Biochemist: The target is an Hsp20 family protein from Candidatus Lokiarchaeota archaeon. Its site is mostly strands, with greasy side chains lying among charged ones, so a binder has to cover hydrophobic surface without leaving polar groups buried and unpaired.

The target sequence is: MTESIKSEEKPSVEKVEENKPRKRVFTPEFCSYTNEEGNGYLMEIELPGVDKDDILLKMNDENIFITGETDVIRYIGSYALCCPIEPKEARAIYKNGLLKIQAPFKEIELNTIDINVE

The starting design, a 73-residue minibinder, is: NNYPPYGYGYFTQKVLDILSDAIDYLEGVESDDFEEVYREFMARYPDVDLSDEEREQIRFFARYYFYFLKENN

Predicted starting complex, target first:
Amino acid sequence: MTESIKSEEKPSVEKVEENKPRKRVFTPEFCSYTNEEGNGYLMEIELPGVDKDDILLKMNDENIFITGETDVIRYIGSYALCCPIEPKEARAIYKNGLLKIQAPFKEIELNTIDINVE
Amino acid sequence: NNYPPYGYGYFTQKVLDILSDAIDYLEGVESDDFEEVYREFMARYPDVDLSDEEREQIRFFARYYFYFLKENN
Repeated sequence: MTESIKSEEKPSVEKVEENKPRKRVFTPEFCSYTNEEGNGYLMEIELPGVDKDDILLKMNDENIFITGETDVIRYIGSYALCCPIEPKEARAIYKNGLLKIQAPFKEIELNTIDINVE
Repeated sequence: NNYPPYGYGYFTQKVLDILSDAIDYLEGVESDDFEEVYREFMARYPDVDLSDEEREQIRFFARYYFYFLKENN
């Protein structure tokens, strides 16, 4: 018979609630790239040690807001984008402390008129 | 060569600490009136010397976070 090791071991480190350290706050590292197709961003945000469920990611046409935290660190980032994006088409994947975001540029309407040159 | 609009990601440590406080404060607030909530929050920092840019950073972040909480609850 093979048995699984049932871990009774939990984080047994007793935290002193009155003396719990305030979290240190940092801005995460942020990198952005134009994608290979030239029609959007690929963005990367480093959030080492943050669980996926503790990430808050909010975007509009021109901005990214990010928070994440561990037991001892809080990350806060606010980033402006040079080229407007379509946030409803954005996708984000988090793996191994790295948040990757793909977001297409907002479409441009080609409503042109002739301009008279005097 | 253009700079991005307001709200891009350089924060002084002073601002970061206030933003972290704002997250905790806003999560505990039931009011739907952002201007009232924000004014009460900022009243906690009467002696902190904040530049116009720093004030705009804090307000911009707090506003987006406030409405994010309302949309997801």

How do they meet?

Structural biologist: All the structures and binding effects here are computed, with none measured. The binder's N-terminal loop runs along target S78 and A80. Helix 1 covers target V25, F26, R74 and I76, while helix 3 lies against target L56, K58 and F65.

Biochemist: Substitutions are always in the binder, and the starting design is the initial running best. Does D17Y+F60Y+R63D make a better binder?

Structural biologist: No, they are predicted to be on par, so the start stays. Y17 in helix 1 rests on target R22 and V25, where aspartate only grazed V25. Y60 in helix 3 keeps its contact with target F65 and hydrogen-bonds to target N63. Position 63 of the binder has no lasting contact either way.

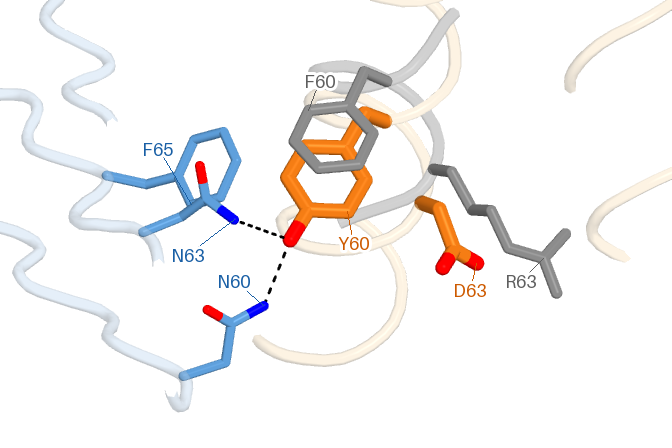
F60Y and R63D near target N60, N63 and F65, with old side chains gray, new ones orange and target residues blue. Here and below, any dashes link polar atoms that lie close in one sampled model; the description keeps to bonds found in a majority of the models.

Biochemist: Is S20R+D24Y+F68L stronger than the running best?

Structural biologist: No, it is predicted to be far weaker, with no reliable placement on the target. S20 hydrogen-bonded to target R74, D24 formed a salt bridge with it, and F68 covered target L56 and K58. Removing the acid and bringing in a positive charge plausibly spoils the arginine's surroundings, though F68L may contribute.

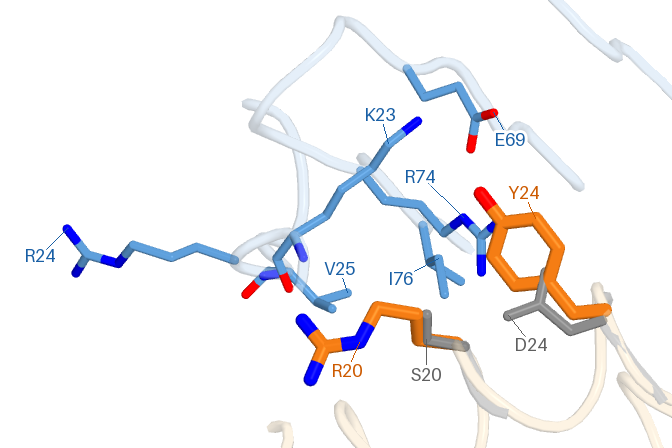
S20R and D24Y, laid onto the earlier design's pose, near target V25, E69 and R74.

Biochemist: How would you describe the impact of F11Y+L19V+I23A?

Structural biologist: Negative, in the prediction. Loop residue Y11 adds target I76 to its S78 contact, and V19 still reaches I76. But I23 lay against target R74 and I76, whereas alanine just brushes R74. Thinner hydrophobic cover from helix 1 may be the cost. Binder E27 also ends up near the like-charged target E69.

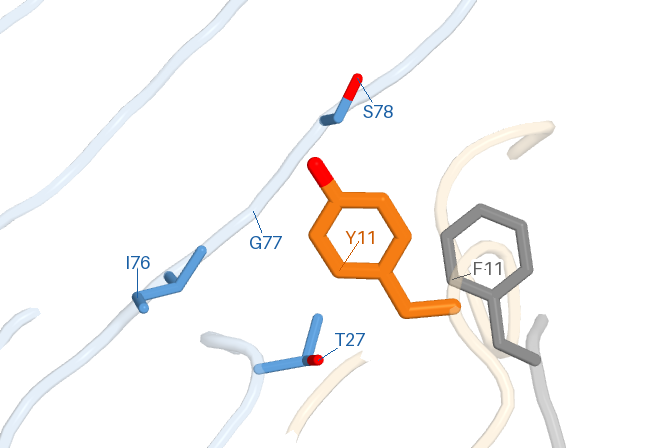
F11Y beside target T27, I76, G77 and S78.

Biochemist: What happens to binding with F11Y+Y64M+E71L?

Structural biologist: Predicted binding stays level, and the mutant is set aside. Y11 keeps the contact with target S78, and M64 in helix 3 sits on target K58 and F65 as tyrosine did. L71 gives up the salt bridge to K58, which suggests that this pair is dispensable.

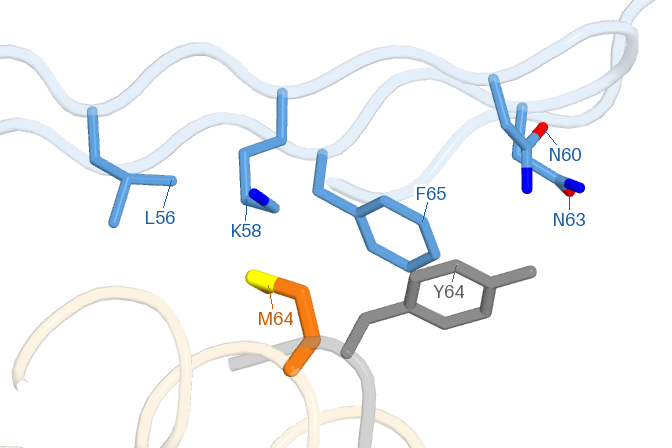
Y64M among target L56, K58, N63 and F65.

Biochemist: Is P4W+D17E+F61Y expected to increase affinity?

Structural biologist: No change is expected. The binder shifts, W4 meets target C82 where proline met A80, and E17 has no lasting contact. F61 lay on target I76; tyrosine adds target F65 and S78, plus hydrogen bonds to T67 and the I66 backbone. Those bonds may only repay the cost of taking a hydroxyl out of water.

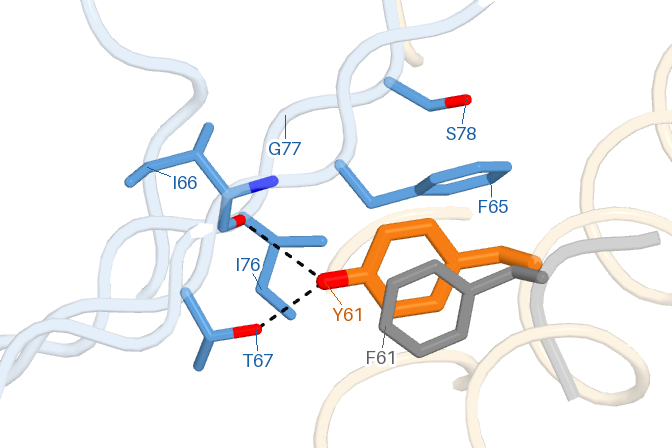
F61Y with target F65, I66, T67, I76 and S78.

Biochemist: Explain briefly how P5L+Y8F+L16K changes binding.

Structural biologist: It erodes predicted binding. Position 5 stays clear of the target, and F8 settles on target T27 where tyrosine skimmed S78 to A80. L16 covered target V25 and F26, but lysine keeps only V25, and binder Q13 loses its hydrogen bond to that valine's backbone. A charge on this greasy patch is a likely culprit.

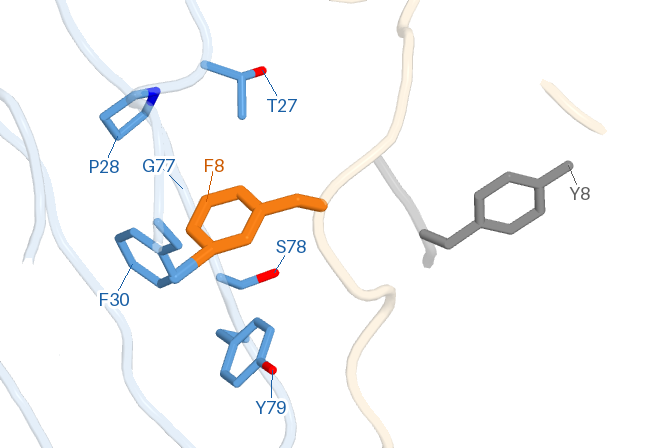
Y8F near target T27, F30 and Y79, with the old binder laid onto the new pose.

Biochemist: Would P5R+Y65F+E71R be the better binder?

Structural biologist: No, it is modelled as the poorer one. Neither arginine finds a stable partner, so the salt bridge to target K58 goes. The new phenylalanine keeps target L56 and adds target F65, but the pose moves, parting binder L16 from target F26 and binder F60 from target F65. The substitutions cannot be blamed separately.

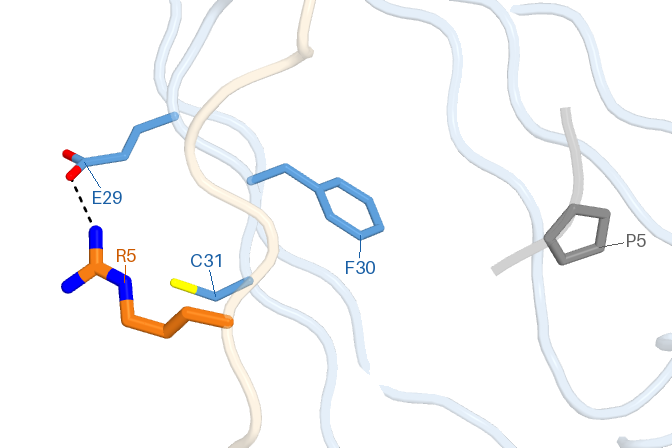
P5R near target E29, F30 and C31, with the old binder laid onto the new pose.

Biochemist: Does Y8I+G9P+F61L bind more strongly?

Structural biologist: No, more weakly, by the prediction. I8 gains target F30 and Y79, but G9's backbone hydrogen bond to target S78 disappears; proline has no amide hydrogen to offer a strand. L61 touches target S78 instead of I76, and the displaced helix 3 leaves target L56. Either the loop or the helix could be responsible.

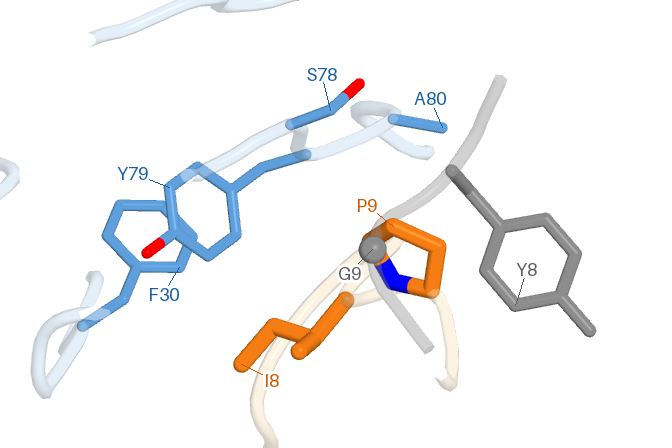
Y8I and G9P by target F30, S78, Y79 and A80, with the old binder laid onto the new pose.

Biochemist: What is the impact of A62S+Y64M?

Structural biologist: Positive, most likely, and this becomes the running best. Position 62 in helix 3 has no lasting target contact before or after. M64 stays on target F65 but drops tyrosine's contact with K58. The contacts don't explain the predicted gain, and Y64M was earlier part of a neutral mutant.

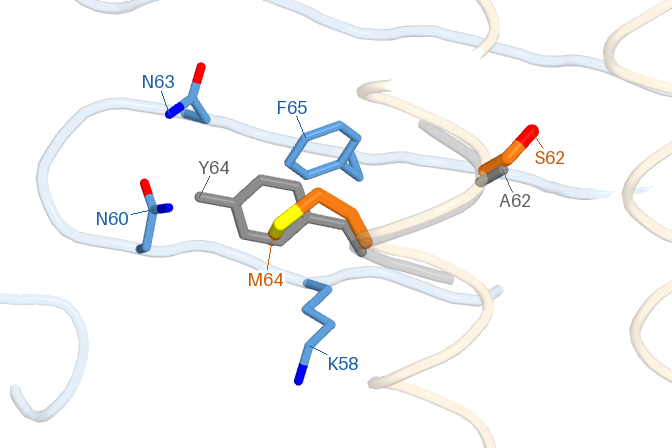
Y64M and A62S near target K58, N60, N63 and F65.

Biochemist: With those carried forward, what happens on adding I23R+D24E+F61L?

Structural biologist: Predicted binding deteriorates sharply, and no dependable pose emerges. I23 and F61 both covered target I76, while D24 paired with target R74. Glutamate keeps the charge but changes its reach, and R23 would put a positive charge beside R74 in place of hydrophobic packing. Any of these could matter.

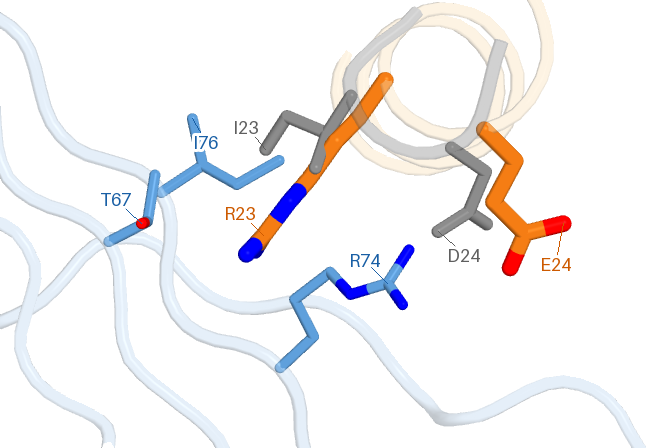
I23R and D24E with target T67, R74 and I76.

Biochemist: Should N2W+L16W raise affinity?

Structural biologist: No, a decrease is expected. Position 2 stays off the target. L16 lay across target V25, F26 and I76; tryptophan loses F26, and the binder adopts a different pose. Since lysine also came with a loss here, the spot may need leucine's size as well as its greasiness.

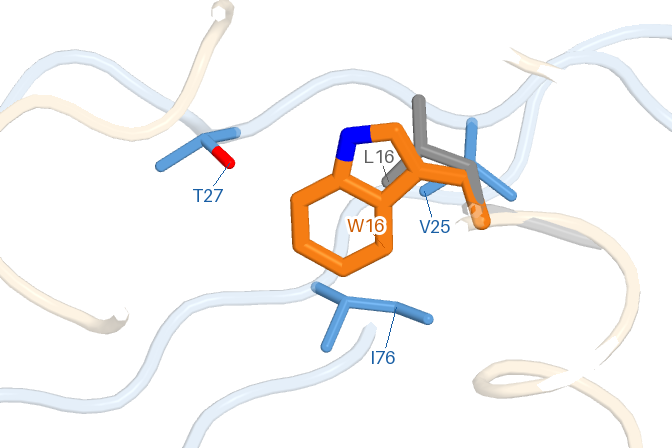
L16W near target V25, T27 and I76, with the old binder laid onto the new pose.

Biochemist: What does G7E+F11Y do?

Structural biologist: It leaves predicted binding as is, so it isn't kept. G7 only grazed target F30, whereas E7 makes a backbone hydrogen bond with target A80, and binder P5 makes another with target C82. Meanwhile Y11 sits more loosely on target S78 than phenylalanine did. Extra backbone pairing brings no net benefit here.

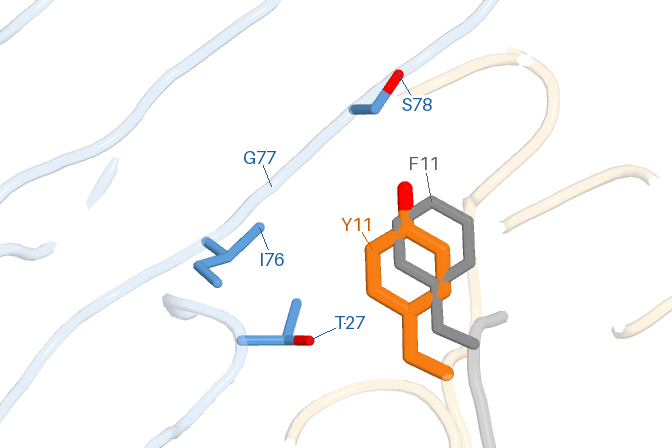
F11Y alongside target T27, I76, G77 and S78.

Biochemist: Is F11Y+D17Y+M64F a better binder than the running best?

Structural biologist: Yes, it is predicted to be better, and it takes over. Y11 again touches only lightly, but Y17 rests on target V25, which aspartate hardly reached. F64 spans target L56, K58 and F65, where methionine met F65 alone. Broader nonpolar cover may be the reason, even as Q13's hydrogen bond to the target is lost.

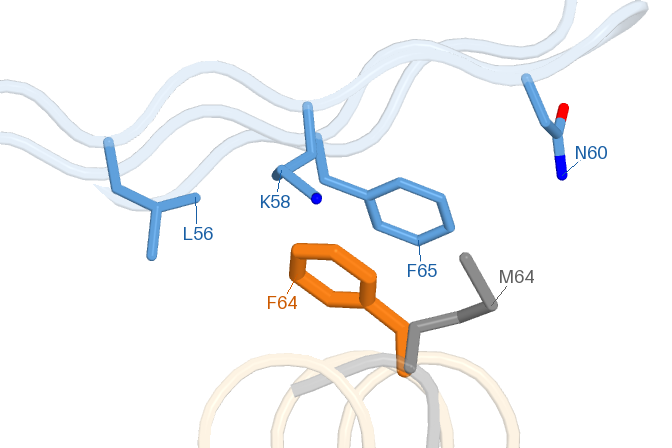
M64F among target L56, K58, N60 and F65.

Biochemist: Is L16P+D24I+F60W stronger than that design?

Structural biologist: No, far weaker in the prediction, with no trustworthy pose. L16 had covered target V25 and F26, and proline tends to break a helix. I24 cannot form the salt bridge to target R74, and W60 adds bulk where phenylalanine met target N63 and F65. Each is a plausible liability.

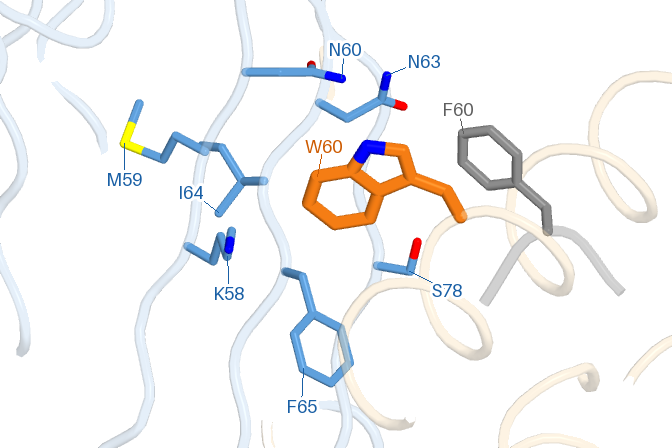
F60W near target K58, N60, N63, F65 and S78.

Biochemist: How would you rate the impact of N2L+Y6L+G7S?

Structural biologist: Negligible, by the prediction, so the running best stands. N2 had hydrogen-bonded to the backbone of target S32, and leucine leans on target T34 instead. Positions 6 and 7 lose their faint contacts with target S78 to A80. This end of the loop seems tolerant.

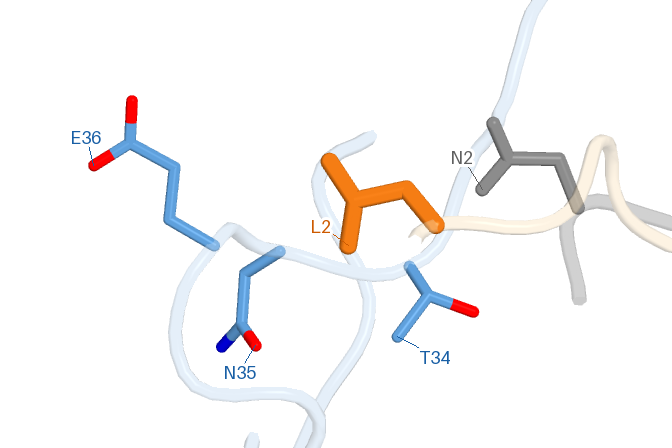
N2L near target T34, N35 and E36, with the old binder laid onto the new pose.

Biochemist: What becomes of binding with F60Y+F64M+Y65A?

Structural biologist: Predicted binding improves, giving a new running best. Y60 leaves target F65 and just brushes N63 and A80. M64 moves to target N63 from L56, K58 and F65, while A65 meets target F65 where tyrosine met L56. Binder Y6 gains a backbone hydrogen bond to target A80, Q13 regains its own to V25, and E71's salt bridge goes. Smaller side chains may let helix 3 settle differently, though no substitution is isolated.

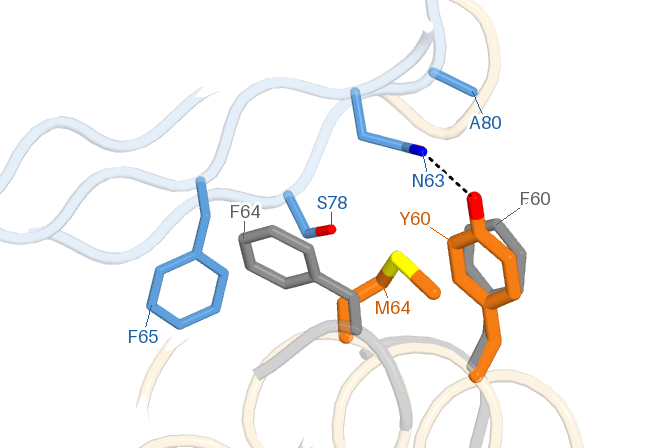
F64M and F60Y near target N63, F65, S78 and A80, with the old binder laid onto the new pose.

Biochemist: From there, is L16K+Y17F+A65L expected to increase affinity?

Structural biologist: No, a large decrease is expected. K16 keeps target V25 but loses I76. F17 only skims target R22, where tyrosine lay on R22 and V25, and L65 makes looser contact with target F65 than alanine did. The pose shifts, and the Y6 and Q13 hydrogen bonds to the target vanish. Lysine at 16 is again a suspect.

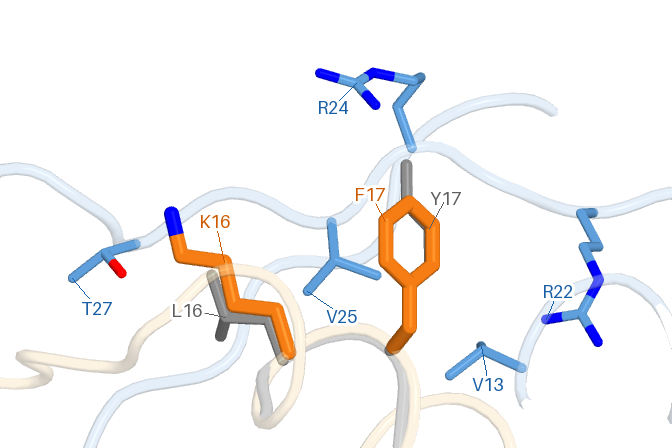
L16K and Y17F near target R22, R24, V25 and T27, with the old binder laid onto the new pose.

Biochemist: How does Q13H+D24N+F61Y change binding?

Structural biologist: It erodes predicted binding severely. H13 loses the bond to the backbone of target V25, and N24 offers target R74 a hydrogen bond in place of a salt bridge. F61 covered target F65, I76, G77 and S78, but tyrosine keeps only S78. Both F61Y and the loss of Q13's bond were tolerated earlier, so I suspect the missing charge, although the surroundings have changed.

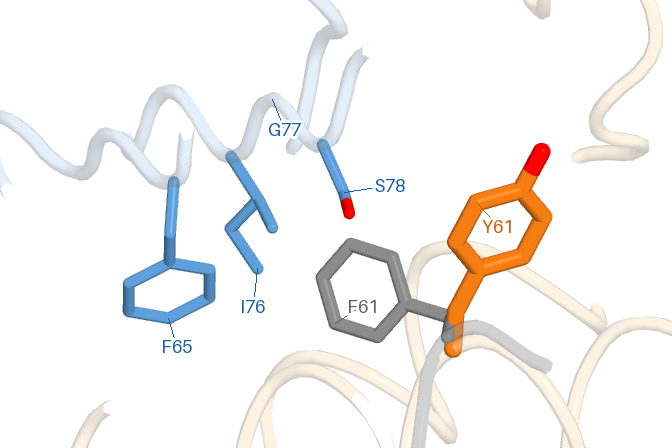
F61Y beside target F65, I76, G77 and S78.

Biochemist: Does L19M+Y38F+A43E make a better binder?

Structural biologist: No, they are predicted to be on par, and it isn't adopted. M19 sits on target I76 as leucine did, although Q13's hydrogen bond drops out. Positions 38 and 43, in helix 2, have no lasting target contact before or after.

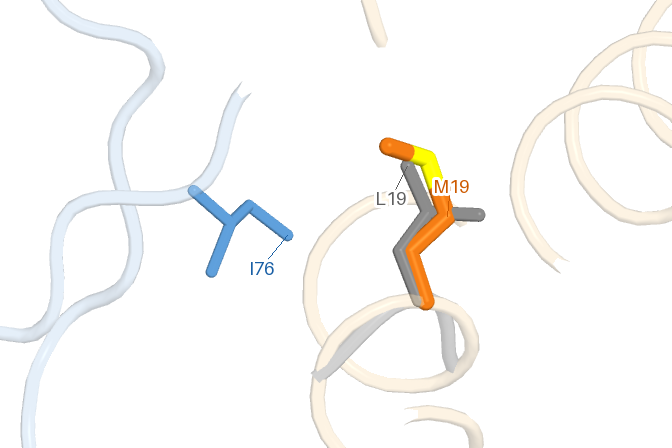
L19M against target I76, with the old binder laid onto the new pose.

Biochemist: Which design comes out best overall?

Structural biologist: The one carrying F11Y+D17Y+F60Y+A62S+Y64M+Y65A relative to the start. It is predicted to bind far better, with a confidently modelled interface.

Its sequence is: NNYPPYGYGYYTQKVLYILSDAIDYLEGVESDDFEEVYREFMARYPDVDLSDEEREQIRYFSRMAFYFLKENN

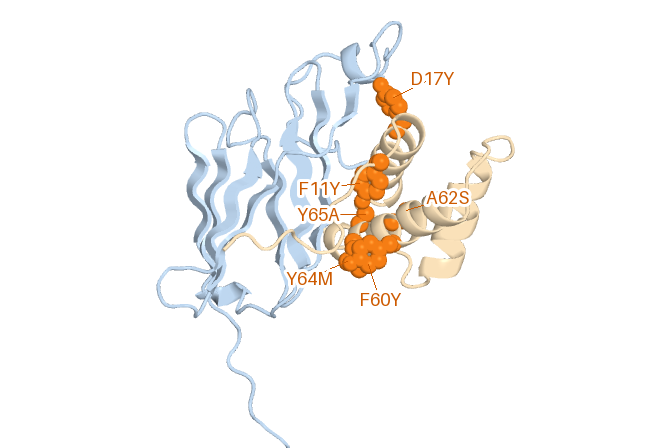
The whole final complex, with the target pale blue, the binder pale orange and side chains that differ from the start as orange spheres.

Biochemist: So what does this target want from a binder?

Structural biologist: The predictions favor aspartate at binder position 24 and serine at 20, both engaging target R74. Every mutant that replaced D24 fared far worse, though always with other substitutions. They also favor hydrophobic cover over target V25 and I76: leucine at 16, leucine or methionine at 19, isoleucine at 23 and phenylalanine at 61, with tyrosine at 17 lying on target R22 and V25.

On helix 3, the best design puts methionine at 64 by target N63, alanine at 65 on target F65, and phenylalanine at 68 across target K58 to N60, N63 and F65. Its N-terminal loop pairs backbone to backbone with target S32 and A80, and tolerates several side-chain changes. The salt bridge to target K58 and the hydrogen bond from Q13 look optional.

The predictions argue against charge, extra bulk or proline at binder position 16, proline at 9, arginine beside target R74, and smaller side chains at 23 or 61. Added contacts alone often leave predicted binding unchanged.